# Side-chain substitutions in a minibinder against a bacterial glyoxalase

Target glyoxalase: MSLSITDLKAYVPAQDFEVSKGFYQAMGFALSEGWGGTADFEMNGQRFRLQNYYVKDWAENFMMVIGVPDIEAWHQRAKEVVASGRYAPARYMPPEPVDDSSVLHVWDPCGVLLIFVQ

Starting minibinder, 92 residues: SKVTREELVQAFKALIEAFNEMGIESETMDKIVAYAERLEKGDLSKEELEELDALLLELNEEIKKYPKPMTQTFLFSLNRAGELLSKYIKQQ

In silico complex, binder last:
Amino acid sequence: MSLSITDLKAYVPAQDFEVSKGFYQAMGFALSEGWGGTADFEMNGQRFRLQNYYVKDWAENFMMVIGVPDIEAWHQRAKEVVASGRYAPARYMPPEPVDDSSVLHVWDPCGVLLIFVQ
Amino acid sequence: SKVTREELVQAFKALIEAFNEMGIESETMDKIVAYAERLEKGDLSKEELEELDALLLELNEEIKKYPKPMTQTFLFSLNRAGELLSKYIKQQ
């Protein structure tokens, strides 16, 4: 019998919990509220937990690689979210080729790096 | 699933232990300890449980101001106690 798991969630830091919640909602993740110390986010069975706590080194050194079927759709969403001005200093770089893939870099409001790959 | 008082007490004991390991003094935490002792005896009204919930949220904001980061063990324990207490209050 092989080993199995039933769930895996990363804890993602947040400096301003409400701003970060708004950012991930705007990016299209479904929110499940908690008591106030965490909030769960989900898309297509992929889950992470936003943690209402901030250490600069945690946020600046945290990254997720996110495989996506349509990176241009994600590019347009990131552009809209950043352009709203509600989630500063969130930012993004347009998709660029890396080997046989396309890569979109998005930084959340506290410096967490989301790397979308197609 | 239902949260038992015993499960909640254990969550608070873990929280208190994790906090004590950091060697920090906190008036908010002292109040939480006092409520946790009464919780173990079954001695809290629903209103007092809600006050305890408010103290957990207060602690969660207070720790953001500390000069050294909290351990993840503590942060996990704080969140666990908050989640269980929130559910326990709704059962009352």

The site on the target is built largely from loops. One carries Trp35, Gly36 and Gly37, followed by the strand residue Thr38. Another carries Asn52, Tyr53 and Val55, flanked by Gln51 on a strand and Trp58 on a helix. All structures and effects on binding described here are computed, and none is measured.

The starting binder meets this surface with helix 3, helix 4 and the loop between them. Its Leu56, Leu57, Asn60, Leu78 and Asn79 surround target Trp35, while Ile63, Pro69, Met70, Gln72 and Leu75 cover the target patch formed by Tyr53, Val55 and Trp58. Each mutant is made from, and compared with, the working design, meaning the highest-ranked sequence up to that point. All substitutions are in the binder.

## The margins of helices 3 and 4

Gly82Gln, in helix 4, ranks worse than the starting design and is not kept. The glycine only grazes target Trp35, and the glutamine grazes target Gly36 instead. Binder Leu57, Asn60 and Leu78 lose their packing against the tryptophan, while Phe76 and Arg80 come into contact with it. This suggests that making room for a side chain at position 82 shifts how the helices sit.

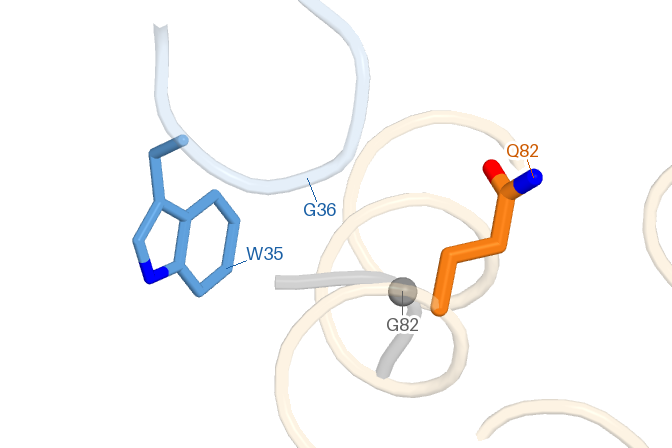
Gly82Gln beside target Trp35 and Gly36, with the old residue in gray, the new one in orange and target residues in blue. Dashes in these pictures mark polar contacts in a single prediction; the discussion ignores those that don't recur across predictions.

The mutant combining Glu61Asn in helix 3 with Glu83Leu in helix 4 comes out far behind. Both glutamates are peripheral, with Glu61 lightly touching target Asn52 and Glu83 lying at the edge of target Trp35, Thr38 and Arg49. The mutant cannot be placed reliably on the target, so its contacts are unknown. Removing a negative charge near the arginine may matter, but the two substitutions cannot be separated.

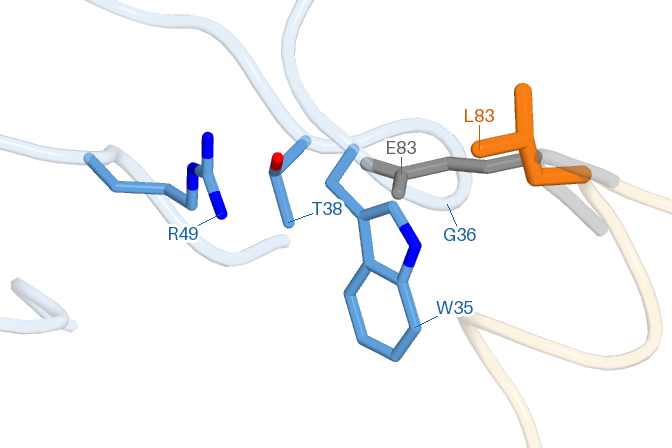
Glu83Leu with target Trp35, Gly36, Thr38 and Arg49.

For Met70Leu in the loop together with Glu83Phe, the predicted effect is strongly negative. In the working design, Met70 rests against target Tyr53 and hydrogen-bonds to it through the backbone. No dependable binding geometry emerges for the mutant, which leaves open whether the branched leucine, the aromatic ring replacing an acid, or both are responsible.

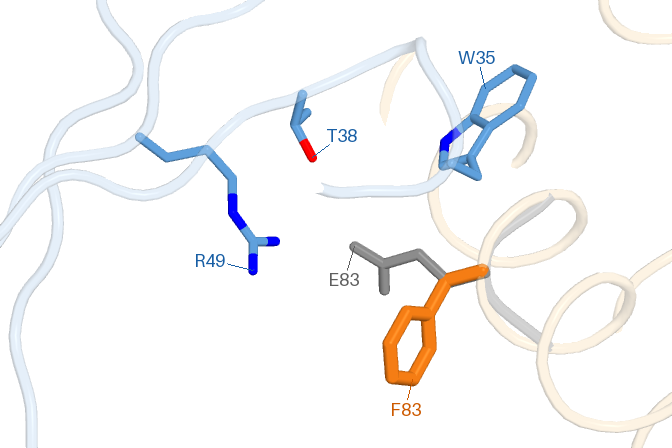
Glu83Phe laid onto the earlier design's pose, with target Trp35, Thr38 and Arg49.

Glu61His with Ile63Met, both in helix 3, is expected to reduce affinity. The histidine makes no lasting contact, and the methionine only brushes target Tyr53, where isoleucine sits firmly. New hydrogen bonds reach the target backbone at Asn52 and Gln15, but binder Asn60 leaves target Trp35 and Gln72 loses its bond to target Gln51. A flexible methionine may support the tyrosine ring less well than the stiffer isoleucine. The starting sequence remains the working design.

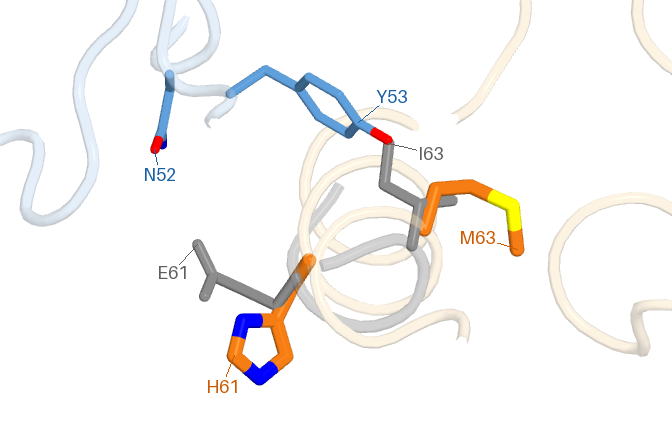
Ile63Met and Glu61His with target Asn52 and Tyr53.

## Helix 3 and the connecting loop

Pairing Lys64Gln in helix 3 with Met70Phe gives a mutant that ranks far worse. Locally, little changes: the glutamine still hydrogen-bonds to target Asn52, now at its backbone, and the phenylalanine preserves the methionine's interactions with target Tyr53. Farther away, binder Asn60 loses target Trp35, and Asn79 trades target Thr38 for a hydrogen bond to Arg49. The cost may therefore lie in a displacement that spreads across the interface.

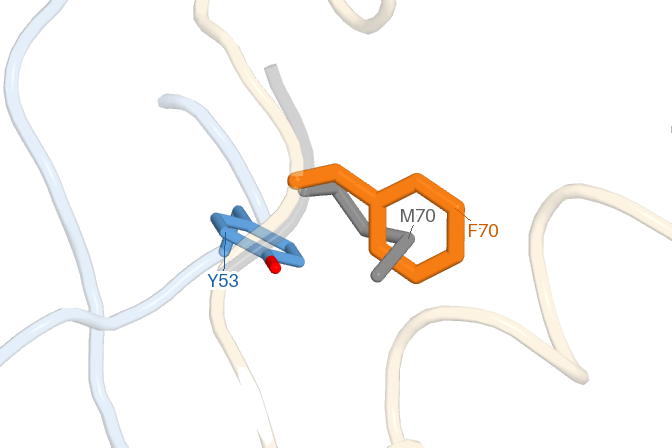
Met70Phe next to target Tyr53.

Tyr35Phe in helix 2 with Asn60Leu in helix 3 ranks better, and both substitutions enter the working design. Binder residue 35 has no consistent contact with the target in either form. Position 60 shifts its packing from target Trp35 to Asn52, and binder Leu57 gains target Gly36, although the hydrogen bonds to target Gln51 and Thr38 are lost. A nonpolar side chain may be easier to bury here than an amide, but an indirect contribution from helix 2 cannot be excluded.

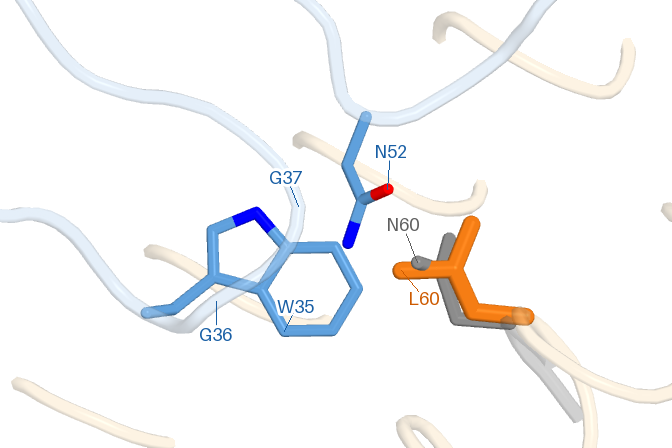
Asn60Leu with target Trp35, Gly36, Gly37 and Asn52.

The loop substitutions Lys68Glu and Met70Val together have a positive predicted effect and are carried forward. Glu68 lightly touches target Tyr53, whereas the lysine has no stable partner on the target. Val70 retains both the packing and the backbone hydrogen bond with that tyrosine, and binder Asn79 gains a hydrogen bond to target Trp35. A compact valine could hold the same contacts with less side-chain freedom to lose, though the charge reversal may also contribute.

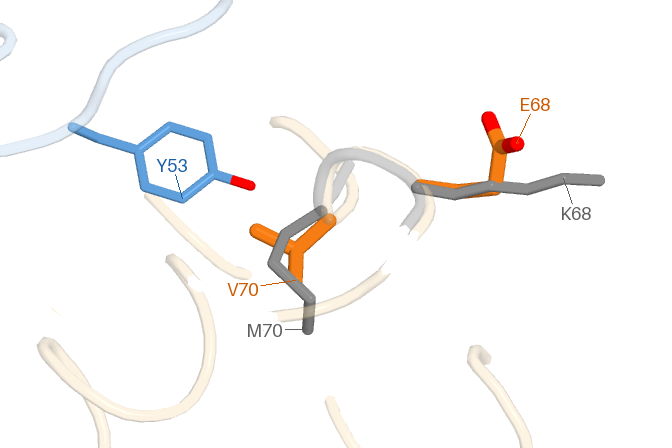
Met70Val and Lys68Glu beside target Tyr53.

## Around target Trp35

Leu56Met, in helix 3, leaves the ranking essentially unchanged, so the leucine stays. At this stage Leu56 only skims target Trp35, and methionine does the same without altering other contacts. Such a marginal position appears to accept either hydrophobic side chain.

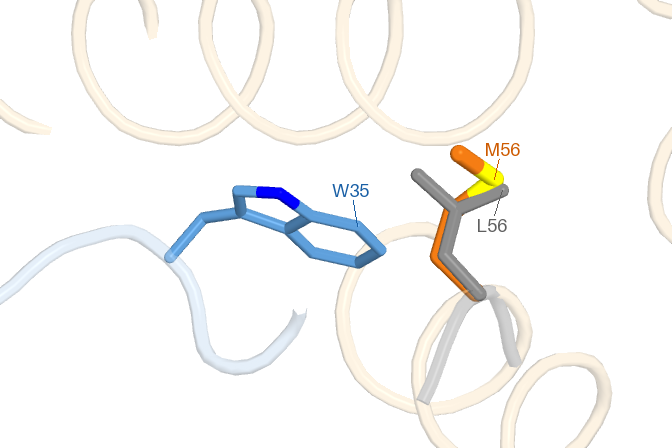
Leu56Met next to target Trp35.

Leu78Tyr, in helix 4, comes out behind in the prediction. Both side chains lie against target Trp35, but binder Asn79 loses its hydrogen bond to that residue, and Pro69 replaces Gln72 against target Trp58. Binder Glu83 also ends up near the like-charged target Glu33. The larger, more polar ring probably nudges the binder into a less favorable position.

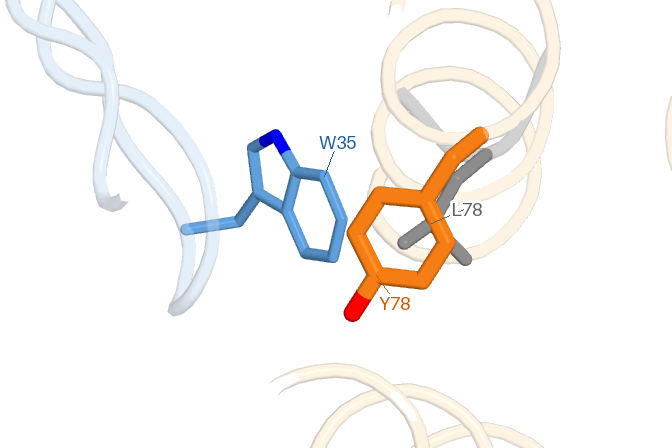
Leu78Tyr next to target Trp35.

Gly82His is expected to reduce affinity sharply. Glycine sits just within reach of target Trp35, whereas the histidine mutant has no reliably modelled position on the target. Taken with the glutamine result, this suggests that helix 4 passes too close to the target loop to accommodate a large side chain here.

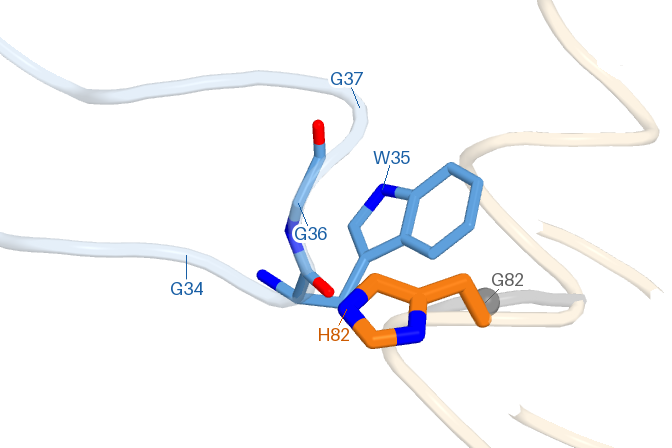
Gly82His laid onto the earlier design's pose, with target Gly34, Trp35, Gly36 and Gly37.

Leu57Lys, in helix 3, is expected to enhance affinity and joins the working design. Leucine rests on target Trp35 and Gly36, while lysine keeps the tryptophan contact and adds a hydrogen bond to its backbone. Binder Asp53 now also hydrogen-bonds to target Trp35, and Leu56 and Leu60 close against it. In exchange, Leu60 leaves target Asn52, Asn79 loses its bond to the tryptophan, and a salt bridge between binder Glu83 and target Arg49 disappears. Lysine probably suits this spot because its hydrocarbon stem can lie along the ring while its amine reaches a backbone carbonyl.

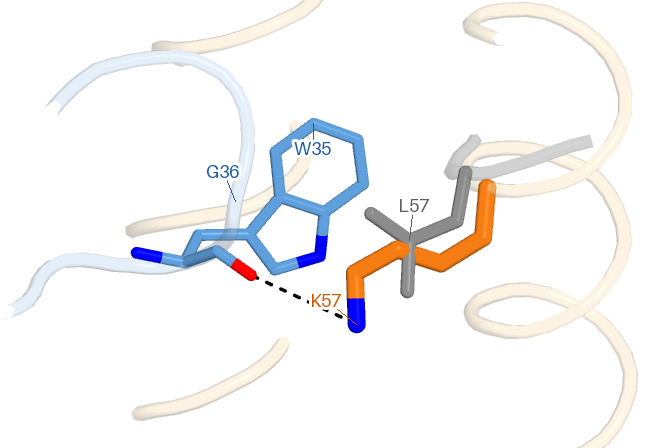
Leu57Lys with target Trp35 and Gly36.

With Asp53Glu in helix 3 and Gln72Asn in helix 4, the design ranks worse. The longer acid loses the hydrogen bond to target Trp35. The shorter amide scarcely reaches target Trp58 and lacks the bond to target Gln51, which Gln72 again makes in the working design. Binder Asn79 also shifts from target Gly37 to Trp35, and Leu60 from target Trp35 to Asn52. Since both substitutions preserve the functional group, side-chain length seems to matter at one or both positions.

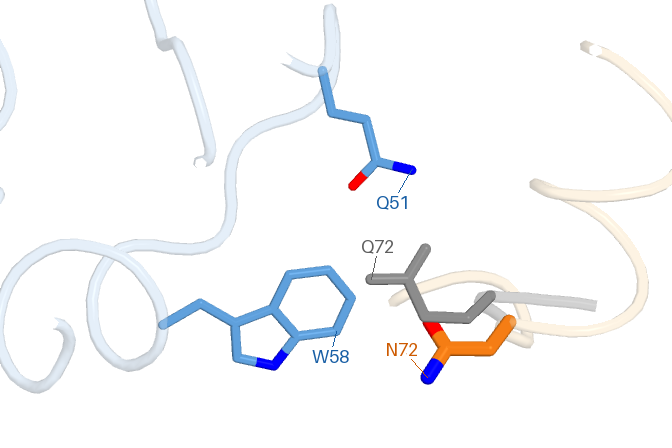
Gln72Asn with target Gln51 and Trp58.

The predicted effect of Leu60Ile is negative. Isoleucine maintains the contact with target Trp35 and adds target Asn52, while binder Asn79 gains packing against target Thr38, so the contacts do not explain the result. One possibility is that isoleucine, which branches next to the backbone, fits helix 3 less comfortably than leucine.

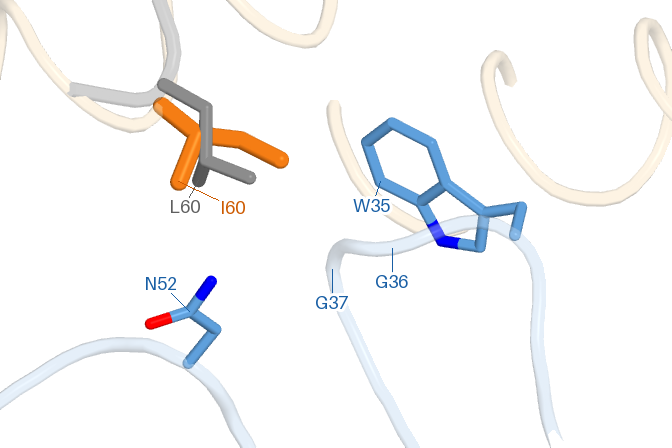
Leu60Ile with target Trp35, Gly36, Gly37 and Asn52.

Asp53Pro combined with Leu78Val falls far behind the working design. The original residues both engage target Trp35, the aspartate by a hydrogen bond and the leucine by nonpolar contact, and the mutant yields no trustworthy model of the complex. Proline cannot make that bond and may distort helix 3, while valine has a shorter reach than leucine. Either could account for the drop.

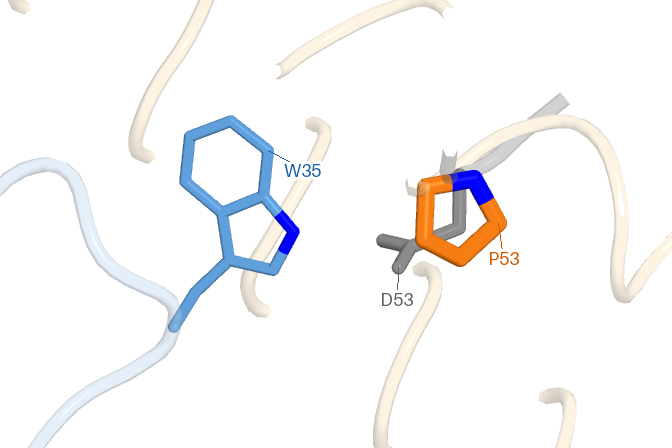
Asp53Pro laid onto the earlier design's pose, with target Trp35.

## Target Asn52 to Val55 and the neighboring surface

Lys64Ser, in helix 3, ranks worse. The lysine both lies against target Asn52 and hydrogen-bonds to it, whereas serine makes only a glancing contact with target Tyr53. Binder Asn79 gains packing against target Thr38, apparently without making up the difference. Although serine is polar, it is probably too short to span the gap to the target asparagine.

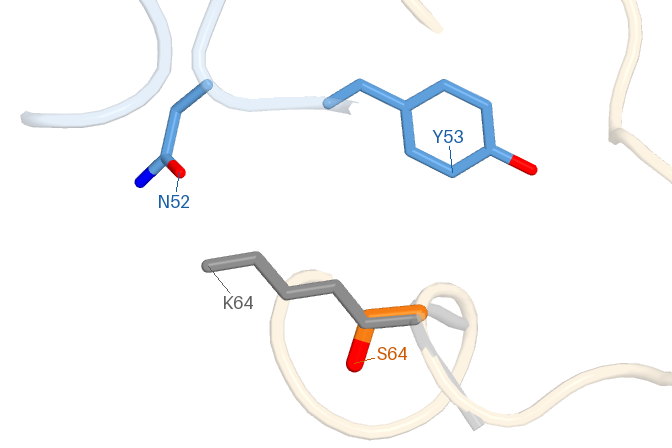
Lys64Ser with target Asn52 and Tyr53.

Val70Ala with Leu78Phe is expected to reduce affinity greatly. Alanine keeps the backbone hydrogen bond to target Tyr53 but gives up the side-chain packing. Phenylalanine still meets target Trp35, and binder Asn79 gains packing there, yet the Asp53 hydrogen bond and the packing of Leu56 and Lys57 against that residue are lost. Too little bulk in the loop and too much in helix 4 may both contribute.

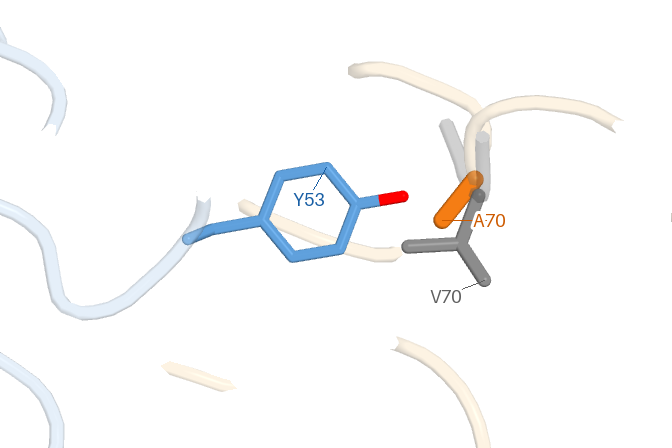
Val70Ala next to target Tyr53.

The mutant carrying Ile63Met and Glu83Val ranks far worse. In the working design, Ile63 supports target Tyr53, and Glu83 lightly touches target Trp35 and Thr38. The mutant's placement is too uncertain to assign new contacts. The result agrees with the earlier mutants containing Met63 or a hydrophobic residue at position 83, although neither change is tested alone.

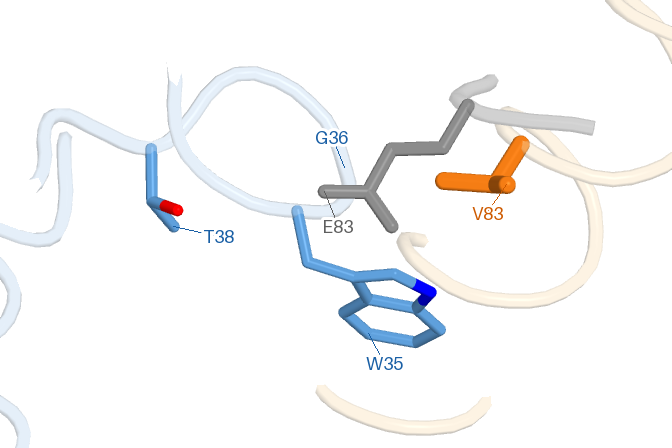
Glu83Val with target Trp35, Gly36 and Thr38.

Leu60Ile together with the loop substitution Pro69Asn has a large negative predicted effect. Position 60 still contacts target Trp35, but the asparagine loses the proline's hold on target Val55. The backbone hydrogen bond from binder Val70 to target Tyr53 also disappears, while Lys64 comes to lie against that tyrosine. Because Leu60Ile alone costs less, Pro69Asn probably adds to the penalty, perhaps by loosening a loop that the proline ring holds in shape.

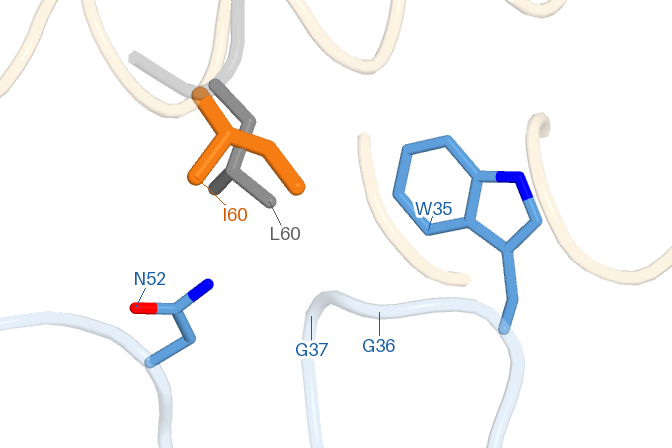
Leu60Ile shown among target Trp35, Gly36, Gly37 and Asn52.

Lys57Asn with Glu83Asp comes out behind and is not kept. Asparagine stays against target Trp35 but makes no hydrogen bond to its backbone. Asp83 forms a salt bridge with target Arg49, and binder Asn79 gains a bond to the tryptophan. However, binder Asp53, Gln72 and Asn79 lose their bonds to target Trp35, Gln51 and Gly37, respectively. The new charge pair seems insufficient to offset the disturbed hydrogen bonding.

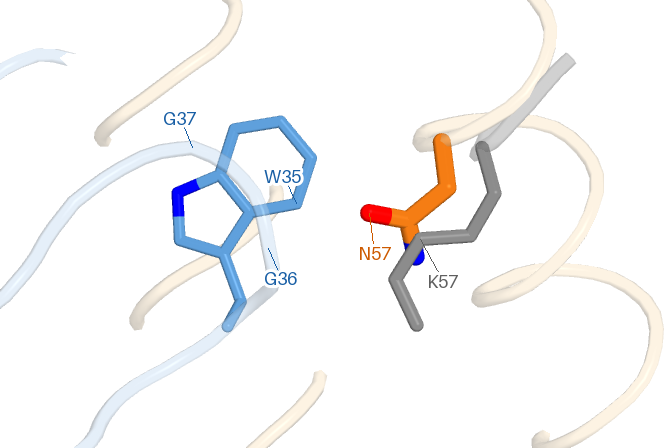
Lys57Asn with target Trp35, Gly36 and Gly37.

## The whole interface

The best design overall carries Tyr35Phe, Leu57Lys, Asn60Leu, Lys68Glu and Met70Val. It ranks far better than the starting design, and its interface is predicted with confidence.

Final minibinder: SKVTREELVQAFKALIEAFNEMGIESETMDKIVAFAERLEKGDLSKEELEELDALLKELLEEIKKYPEPVTQTFLFSLNRAGELLSKYIKQQ

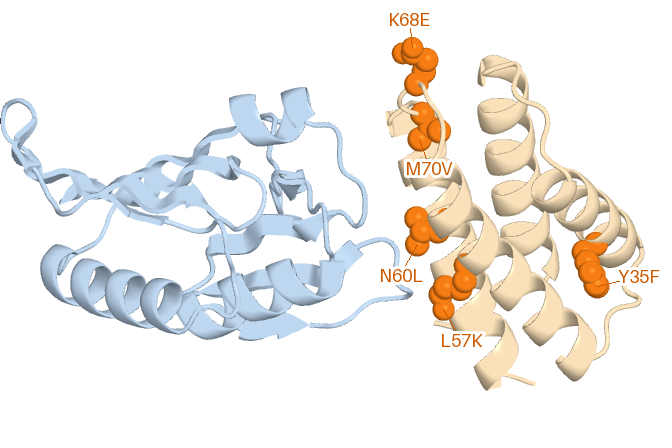
The whole final complex, with the target in pale blue, the binder in pale orange and the side chains that differ from the start as orange spheres.

The predictions favor a binder that encloses target Trp35 with aliphatic side chains and places hydrogen-bonding groups around it. Leucines at binder positions 56, 60 and 78 supply the nonpolar surface, with methionine tolerated at 56. Lys57, the only gain isolated by a single substitution, combines packing with a bond to the target backbone. Binder Asp53 bonds to the tryptophan, and Asn79 to target Gly37 and Thr38.

On the other half of the site, the predictions favor hydrophobic residues of moderate size, namely binder Ile63, Val70 and Leu75, against target Tyr53. Binder Pro69 covers target Val55 and probably positions the loop for its backbone hydrogen bond. Long polar side chains complete the interface, with Lys64 reaching target Asn52 and Gln72 reaching target Gln51 and Trp58.

Single substitutions argue against replacing binder Gly82 with a large residue, and against tyrosine at 78, isoleucine at 60 and serine at 64. Paired substitutions suggest, less directly, avoiding the loss of Pro69, a hydrophobic residue at 83, methionine at 63, proline at 53, and alanine or phenylalanine at 70. Across the site, the predictions favor side chains of closely matched length and shape, and similar chemistry alone is often not enough.